# Varying a minibinder against a peroxiredoxin

Our target is a thioredoxin-dependent peroxiredoxin from unclassified Euryarchaeota.

Target sequence: MVEVGEKAPDFTLLSDEGKPVTLSKEVGHGPVVLSFYVFDFSSVCQGQLCAMRDAMGDLQAAGAKVFGISTDGHHSHRAFRQQNQISYPLLSDWNKQASRAYGVLYERLGEFNLQGVSKRSVFVLDRHGVVRYKWVTEDSKIPPDAKRVLEEVKKLAA

Starting binder: SLPRRAKEIEDIMFPIDVQMGKVAAALYDDGEDRGLDRLLTALRARMATYERMYNAVQAMIAEQ

Modelled complex:
């Protein structure tokens, strides 16, 4: 599992537009926020991503890049992003590469075949790709605190 | 042509992908629906087939 003070595992994932995004190419200019979530269309995930969207002006002013990540396909991401007017890229961890590397993959979720999806989590990386803030919940119904994420981003921008 | 075939497969995959996301979210939000669970399993199997077809076509394009 990734811990604060460690270099964040690199990955290459397709964005909702079908373009590859490599984490190591996105660091180096300011903080990076990685927001893992469970499913595109669930009510809790919708709230999580919209709260981050609403904070986006402040996050960008602090120099942060924001990525949402789930194991949904990139076509699902595109439809969901358009439906909710999400202003930041959604990355498809379809093959579970990033979720496994970050230690946020559910082995089992609920009574049905919902294993193999991402735990709700937020990782804030500094400009060197080092994890400076980590939040992970085992309770899939608890969303992250977007205000706390913004506070942590501001600490790195100062 | 091979690029046209890849596009056709992707157009089939698009609605399946979106439906998988919506069915999975419904199971997660509401739970306990054996019909939705069976549907999700079927959608995953169909997607895997089209993914294999798409990847095969892309490999042929790369060989050109």
């Amino acid at each position: 599992m990734v811990e604060v003070g460690e270099k964040a595992p690199d990955f290459t994932l397709l964005s909702d537009e079908g373009k590859p995004v490599t984490l190591s190419k996105e660091v180096g200019h300011g903080p990076v926020v990685l927001s893992f979530y469970v499913f595109d269309f669930s009510s809790v995930c919708q709230g999580q991503l919209c709260a981050m969207r609403d904070a986006m002006g402040d996050l960008q002013a602090a120099g942060a890049k924001v990525f949402g990540i789930s194991t949904d396909g990139h076509h699902s991401h595109r439809a969901f992003r358009q439906q909710n007017q999400i202003s930041y890229p959604l990355l498809s961890d379809w093959n579970k590469q990033a979720s496994r590397a970050y230690g946020v993959l559910y082995e089992r979720l609920g009574e049905f075949n919902l294993q193999g999806v991402s735990k709700r989590s937020v990782f804030v990386l500094d400009r060197h790709g080092v994890v400076r803030y980590k939040w992970v919940t085992e309770d899939s119904k608890i969303p992250p605190d977007a205000k706390r994420v913004l506070e942590e981003v501001k600490k790195l921008a100062a | 042509s091979l690029p046209r075939r890849a596009k056709e497969i992707e157009d089939i995959m698009f609605p399946i992908d979106v439906q998988m996301g919506k069915v999975a979210a419904a199971l997660y939000d509401d739970g306990e629906d054996r019909g939705l669970d069976r549907l999700l399993t079927a959608l995953r199997a169909r997607m895997a087939t089209y993914e294999r077809m798409y990847n095969a076509v892309q490999a042929m394009i790369a060989e050109q």

Every structure and binding effect we discuss comes from computation, not experiment.

## Step 1: G21→Q/D33→N

We begin with G21→Q/D33→N in the binder, and computed binding goes down. G21, on helix 1, only grazes target F41, D72 and S76, while loop residue D33 grazes target F112. The variant cannot be placed reliably. Glutamine may be too long for this space, though we cannot separate the mutations. The start remains our parent sequence.

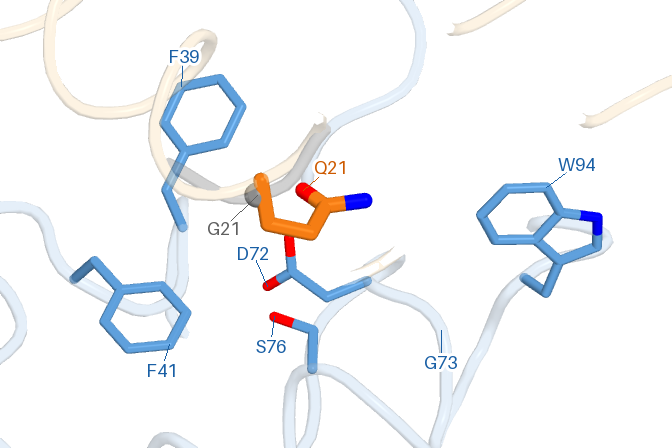
Binder G21→Q, with the old residue gray, the new one orange and target residues, including F41, D72 and S76, blue. Each close-up shows one of several predicted models, with close polar atoms joined by dashes; a bond that most other predictions lack is treated as absent in the text.

## Step 2: R34→Y

With R34→Y, computed binding hardly moves. This loop arginine has no steady partner, whereas tyrosine rests against target F112, and binder helix 2 gains hydrogen bonds to target N113. But binder L27 loses its contact with target F112, so the changes may cancel. We keep the parent sequence.

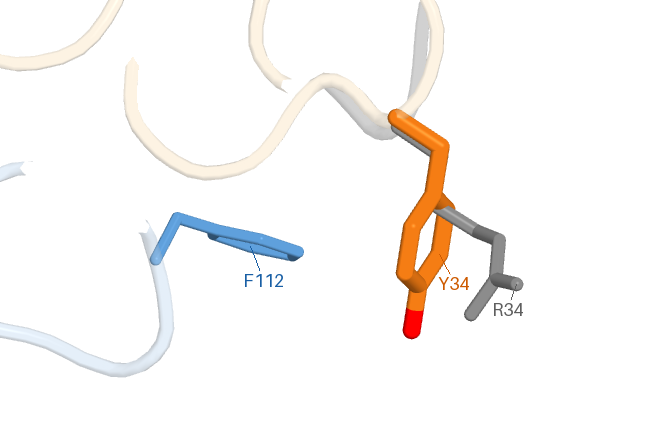
Binder R34→Y beside target F112.

## Step 3: E10→Q/Y28→S

The pair E10→Q/Y28→S is expected to hurt. On helix 1, E10 touches target H75. Binder Y28 nestles among target F39, S42, L109 and K141, hydrogen-bonding to R120 and S140. Serine keeps a hydroxyl but probably cannot reach as far. No dependable complex emerges to check that, and we drop both mutations.

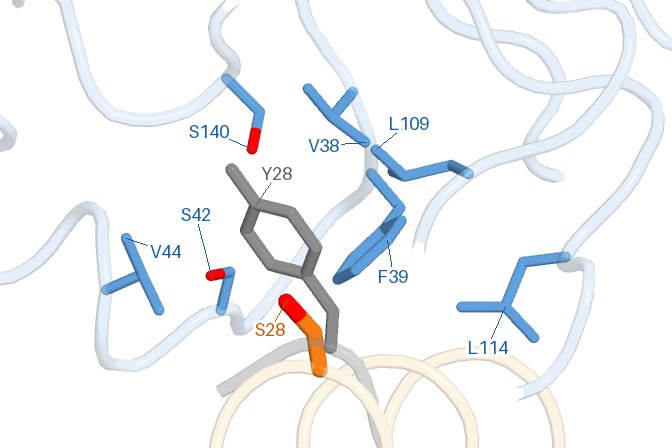
Binder Y28→S with target F39, S42, L109 and S140.

## Step 4: Y28→T

Now take Y28→T alone: it is expected to be a weaker binder, and we leave it behind. Its placement is uncertain, but this time the loss belongs to one position. Threonine presumably replaces neither the ring's broad contact with target F39 nor its reach toward target S140.

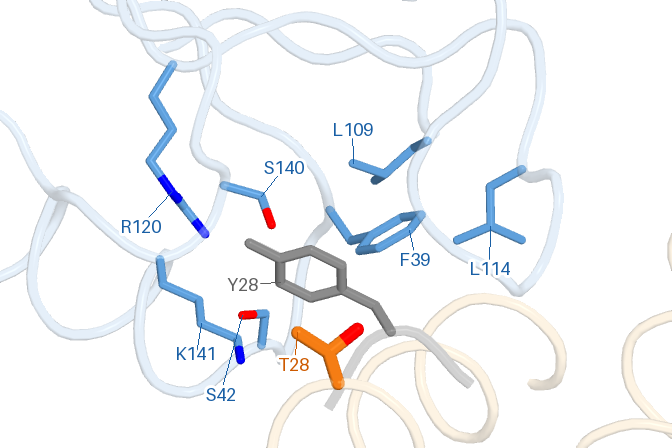
Binder Y28→T with target F39, R120 and S140.

## Step 5: A25→F/Y28→I

Next comes A25→F/Y28→I, which lowers computed binding. Little A25, on helix 1, lies against target F41 and S42, where phenylalanine might be crowded. Isoleucine keeps binder position 28 hydrophobic but lacks the ring and hydroxyl. Without a trustworthy model these remain guesses, and the parent sequence stands.

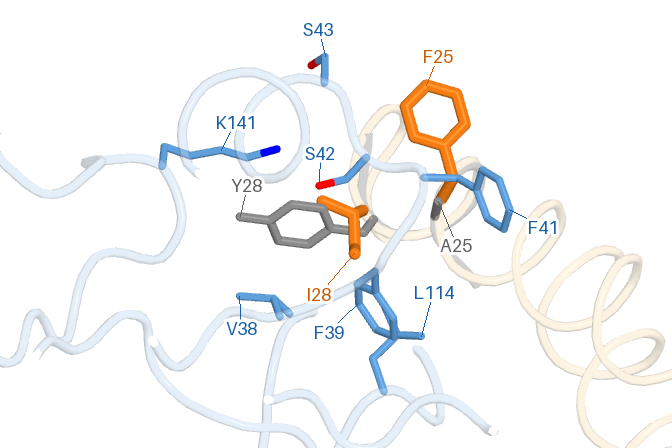
Binder A25→F/Y28→I laid onto the earlier pose, near target F39, F41 and S42.

## Step 6: E10→D/D17→N

With E10→D/D17→N, computed binding goes up sharply. Both sit on helix 1. Where E10 simply touches target H75, the shorter D10 also hydrogen-bonds to it. Binder D17 bonds to the target backbone at G73 and H75, whereas N17 does so at H75 and S76.

An amide can both donate and accept hydrogen bonds, which may suit this stretch of backbone. Binder D37 and L40 also pick up contacts with target N113. We cannot credit either mutation alone, and both enter the parent sequence.

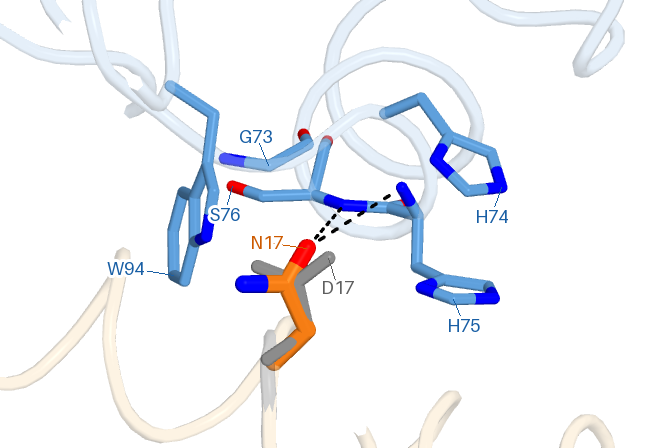
Binder D17→N with target G73, H75 and S76.

## Step 7: Y28→Q

Y28→Q is expected to hurt badly, so tyrosine stays. Glutamine can form hydrogen bonds, but it has no aromatic face to offer target F39 and L109. That is a plausible cause, although the variant finds no convincing position on the target.

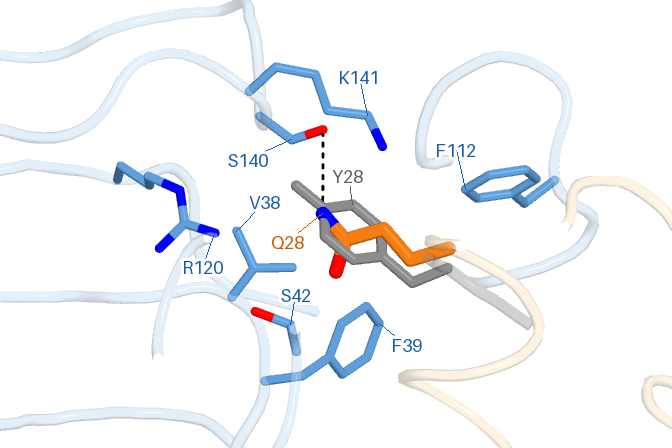
Binder Y28→Q with target F39, S42, R120 and S140.

## Step 8: V18→L/R44→E

The variant V18→L/R44→E is expected to be a much weaker binder. V18, on helix 1, touches target A79, and R44, on helix 2, bonds to the backbone of target N113. Leucine might fit poorly, or the new negative charge might be unwelcome. The modelled complex is too uncertain to say, and we take neither forward.

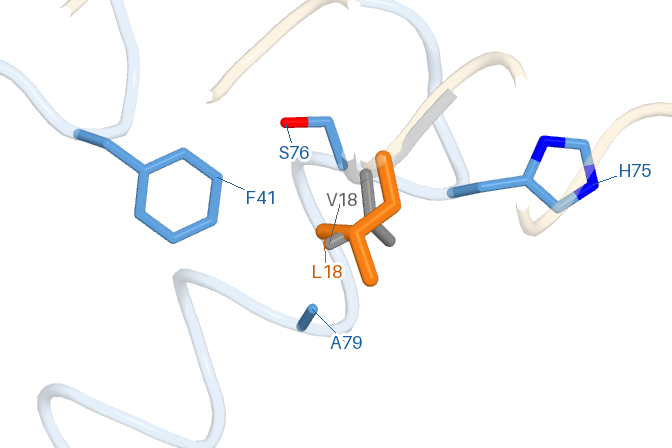
Binder V18→L with target F41, H75, S76 and A79.

## Step 9: N17→Y/D29→I

After N17→Y/D29→I, computed binding drops steeply. Both original residues hydrogen-bond to the target backbone, N17 at H75 and S76, and D29 at S43. Tyrosine is probably too bulky for its site, and isoleucine's side chain cannot hydrogen-bond. We have no reliable view of the new contacts, and the parent sequence is unchanged.

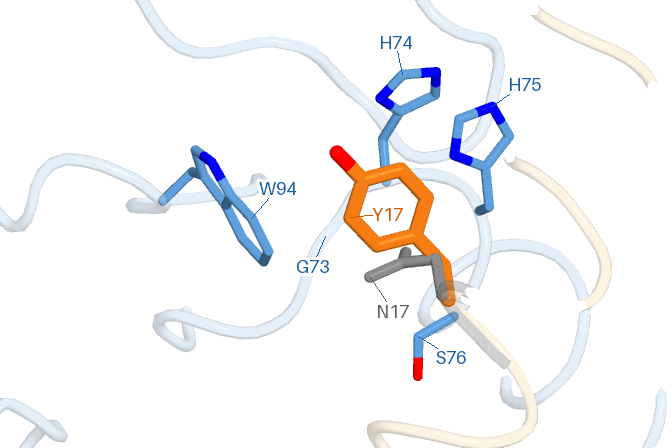
Binder N17→Y laid onto the earlier pose, near target G73, H75 and S76.

## Step 10: F14→Y/E51→K

F14→Y/E51→K is expected to weaken binding. On helix 1, tyrosine keeps phenylalanine's contact with target H75 and adds R78. On helix 2, however, lysine only skims target W94, which accepts close contact from glutamate and donates a hydrogen bond to it. Binder D37 also loses its bond to the backbone of target N113. Those losses may outweigh the gain, and we set the pair aside.

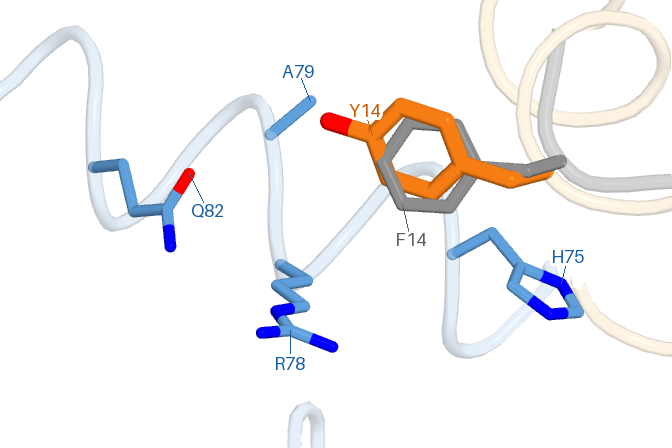
Binder F14→Y with target H75 and R78.

## Step 11: D33→I/R44→T

D33→I/R44→T leaves computed binding about level. Either residue at loop position 33 merely brushes target F112. Threonine gives up arginine's hold on target N113, and binder D37 and L40 let go of it too, suggesting that these contacts contribute little. We stay with the parent sequence.

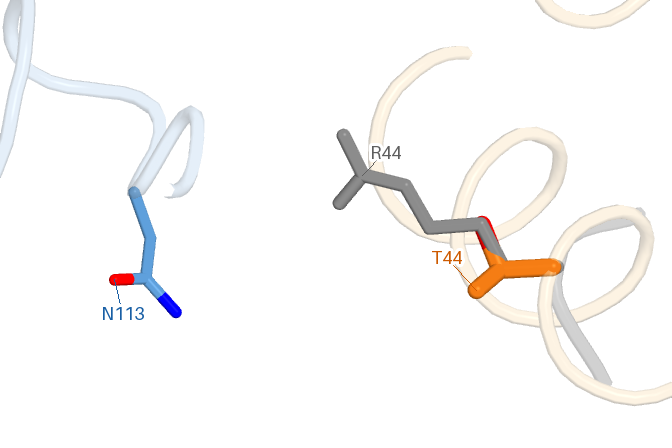
Binder R44→T beside target N113.

## Step 12: M47→F

The single mutation M47→F is expected to help. From helix 2, methionine touches target W94, while phenylalanine reaches both W94 and H75. A rigid ring plausibly suits these aromatic neighbors, even though binder D10, M20 and E51 lose some packing against them. F47 joins the parent sequence.

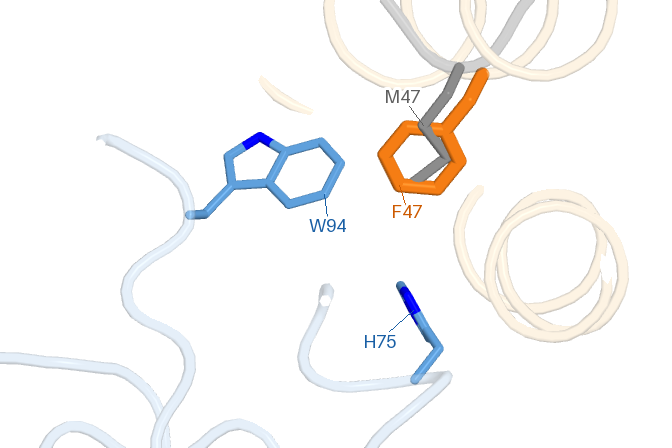
Binder M47→F with target H75 and W94.

## Step 13: G21→S/D33→H

When we make G21→S/D33→H, computed binding goes up. Where glycine scarcely meets the target, serine lies against F41 and hydrogen-bonds to D72 and S76. Binder V18 also gains target F41, although N17 loses its bond to the backbone of target H75.

A small hydroxyl seems to fit where glutamine may not. Binder position 33 has no steady contact before or after, so serine is the likelier contributor, but it is never tested alone. We carry both forward.

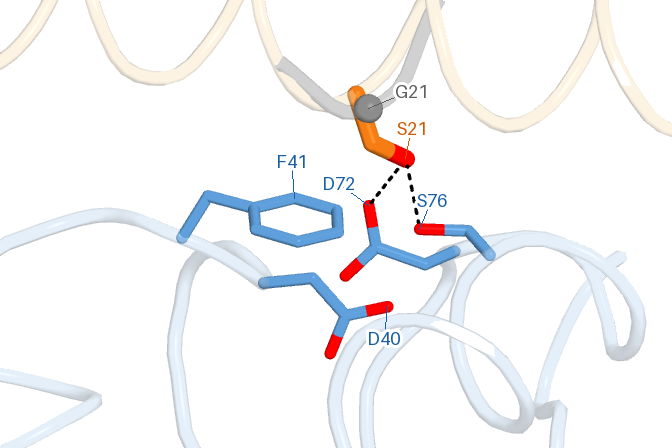
Binder G21→S with target F41, D72 and S76.

## Step 14: N17→H/L27→M

N17→H/L27→M is expected to give a far weaker binder. Histidine bonds to target H75 and touches W94, but gives up asparagine's bond to the target's S76 backbone. Further along helix 1, methionine keeps leucine's contact with target L114 and loses F112. Either loss may matter, despite new bonds from binder D29 to target S42 and S43. We keep neither mutation.

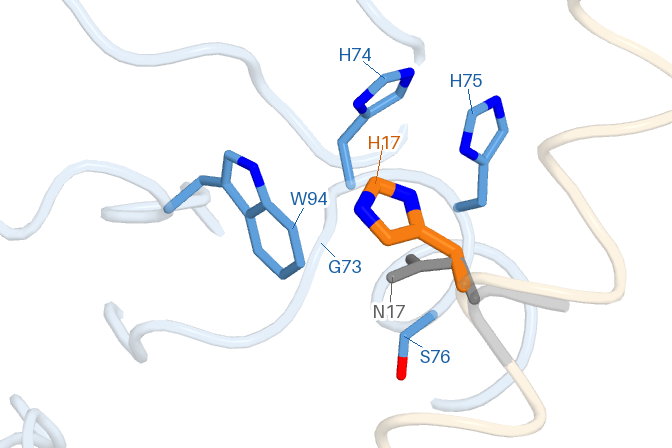
Binder N17→H with target H75, S76 and W94.

## Step 15: D10→T/N17→T

With D10→T/N17→T, computed binding falls a long way. Binder T10 loses aspartate's hold on target H75, and T17 only brushes the target, without asparagine's bond to the S76 backbone. Short, branched threonine apparently cannot put its polar group in the same places. The parent sequence holds.

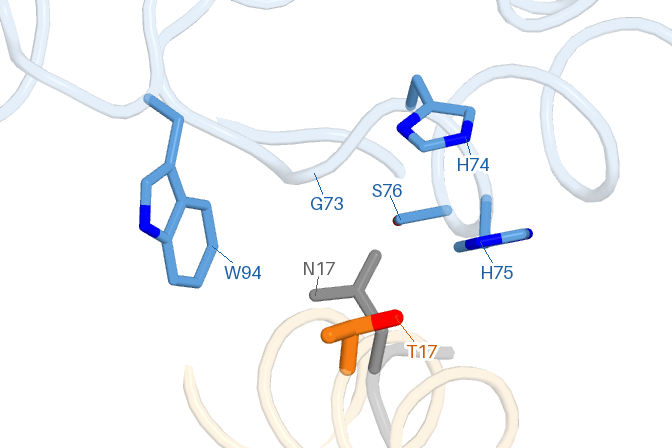
Binder N17→T with target G73, H75 and S76.

## Step 16: Y28→K/D37→G

Y28→K/D37→G is expected to hurt greatly, and we discard it. Of tyrosine's target partners, lysine retains only F39. Glycine removes D37's bond to the backbone of target N113 and may loosen helix 2. Our earlier single mutations point toward the missing tyrosine, though both changes could contribute.

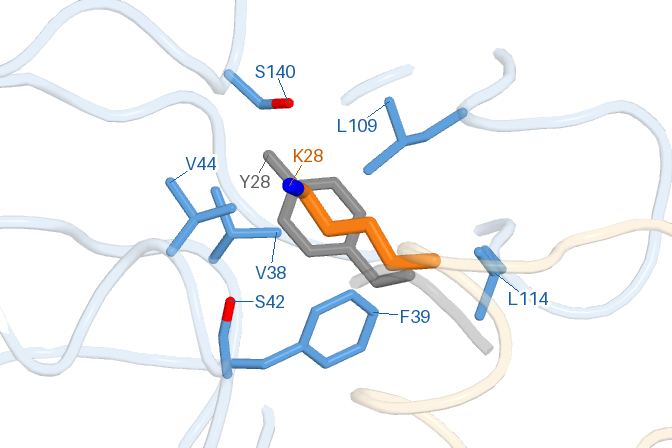
Binder Y28→K with target F39, S42, L109 and S140.

## What this target wants

Our best design carries E10→D/D17→N/G21→S/D33→H/M47→F. It has a confidently modelled interface and is expected to be a far stronger binder than the start.

Final binder: SLPRRAKEIDDIMFPINVQMSKVAAALYDDGEHRGLDRLLTALRARFATYERMYNAVQAMIAEQ

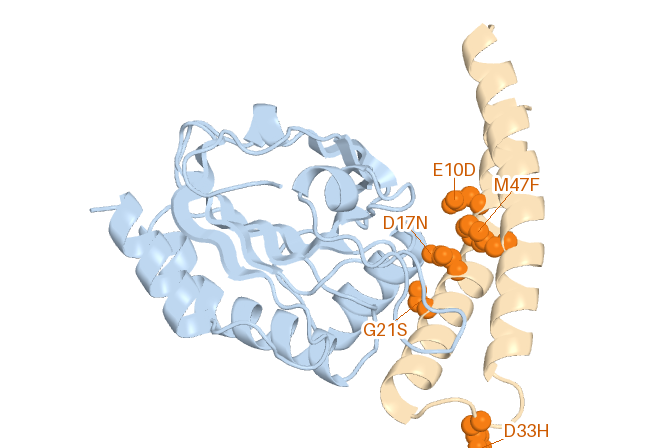
The final complex, with the target pale blue, the binder pale orange and side chains that differ from the start as orange spheres.

So what do the predictions favor? Along binder helix 1, they favor compact polar residues: aspartate at 10 for target H75, asparagine at 17 for the target backbone around S76, and serine at 21 for target D72 and S76. These preferences all come from paired mutations. Single mutations support two aromatic residues: tyrosine at 28, spanning target F39 to S140, and phenylalanine at 47, against target H75 and W94. Contacts with target N113 appear more dispensable.

The predictions argue against replacing binder Y28 and, less directly, against rings or threonine at 17, large residues at 21 and 25, and charge reversals at 44 and 51. They favor keeping the aromatic contacts and matching each polar side chain's length to its partner.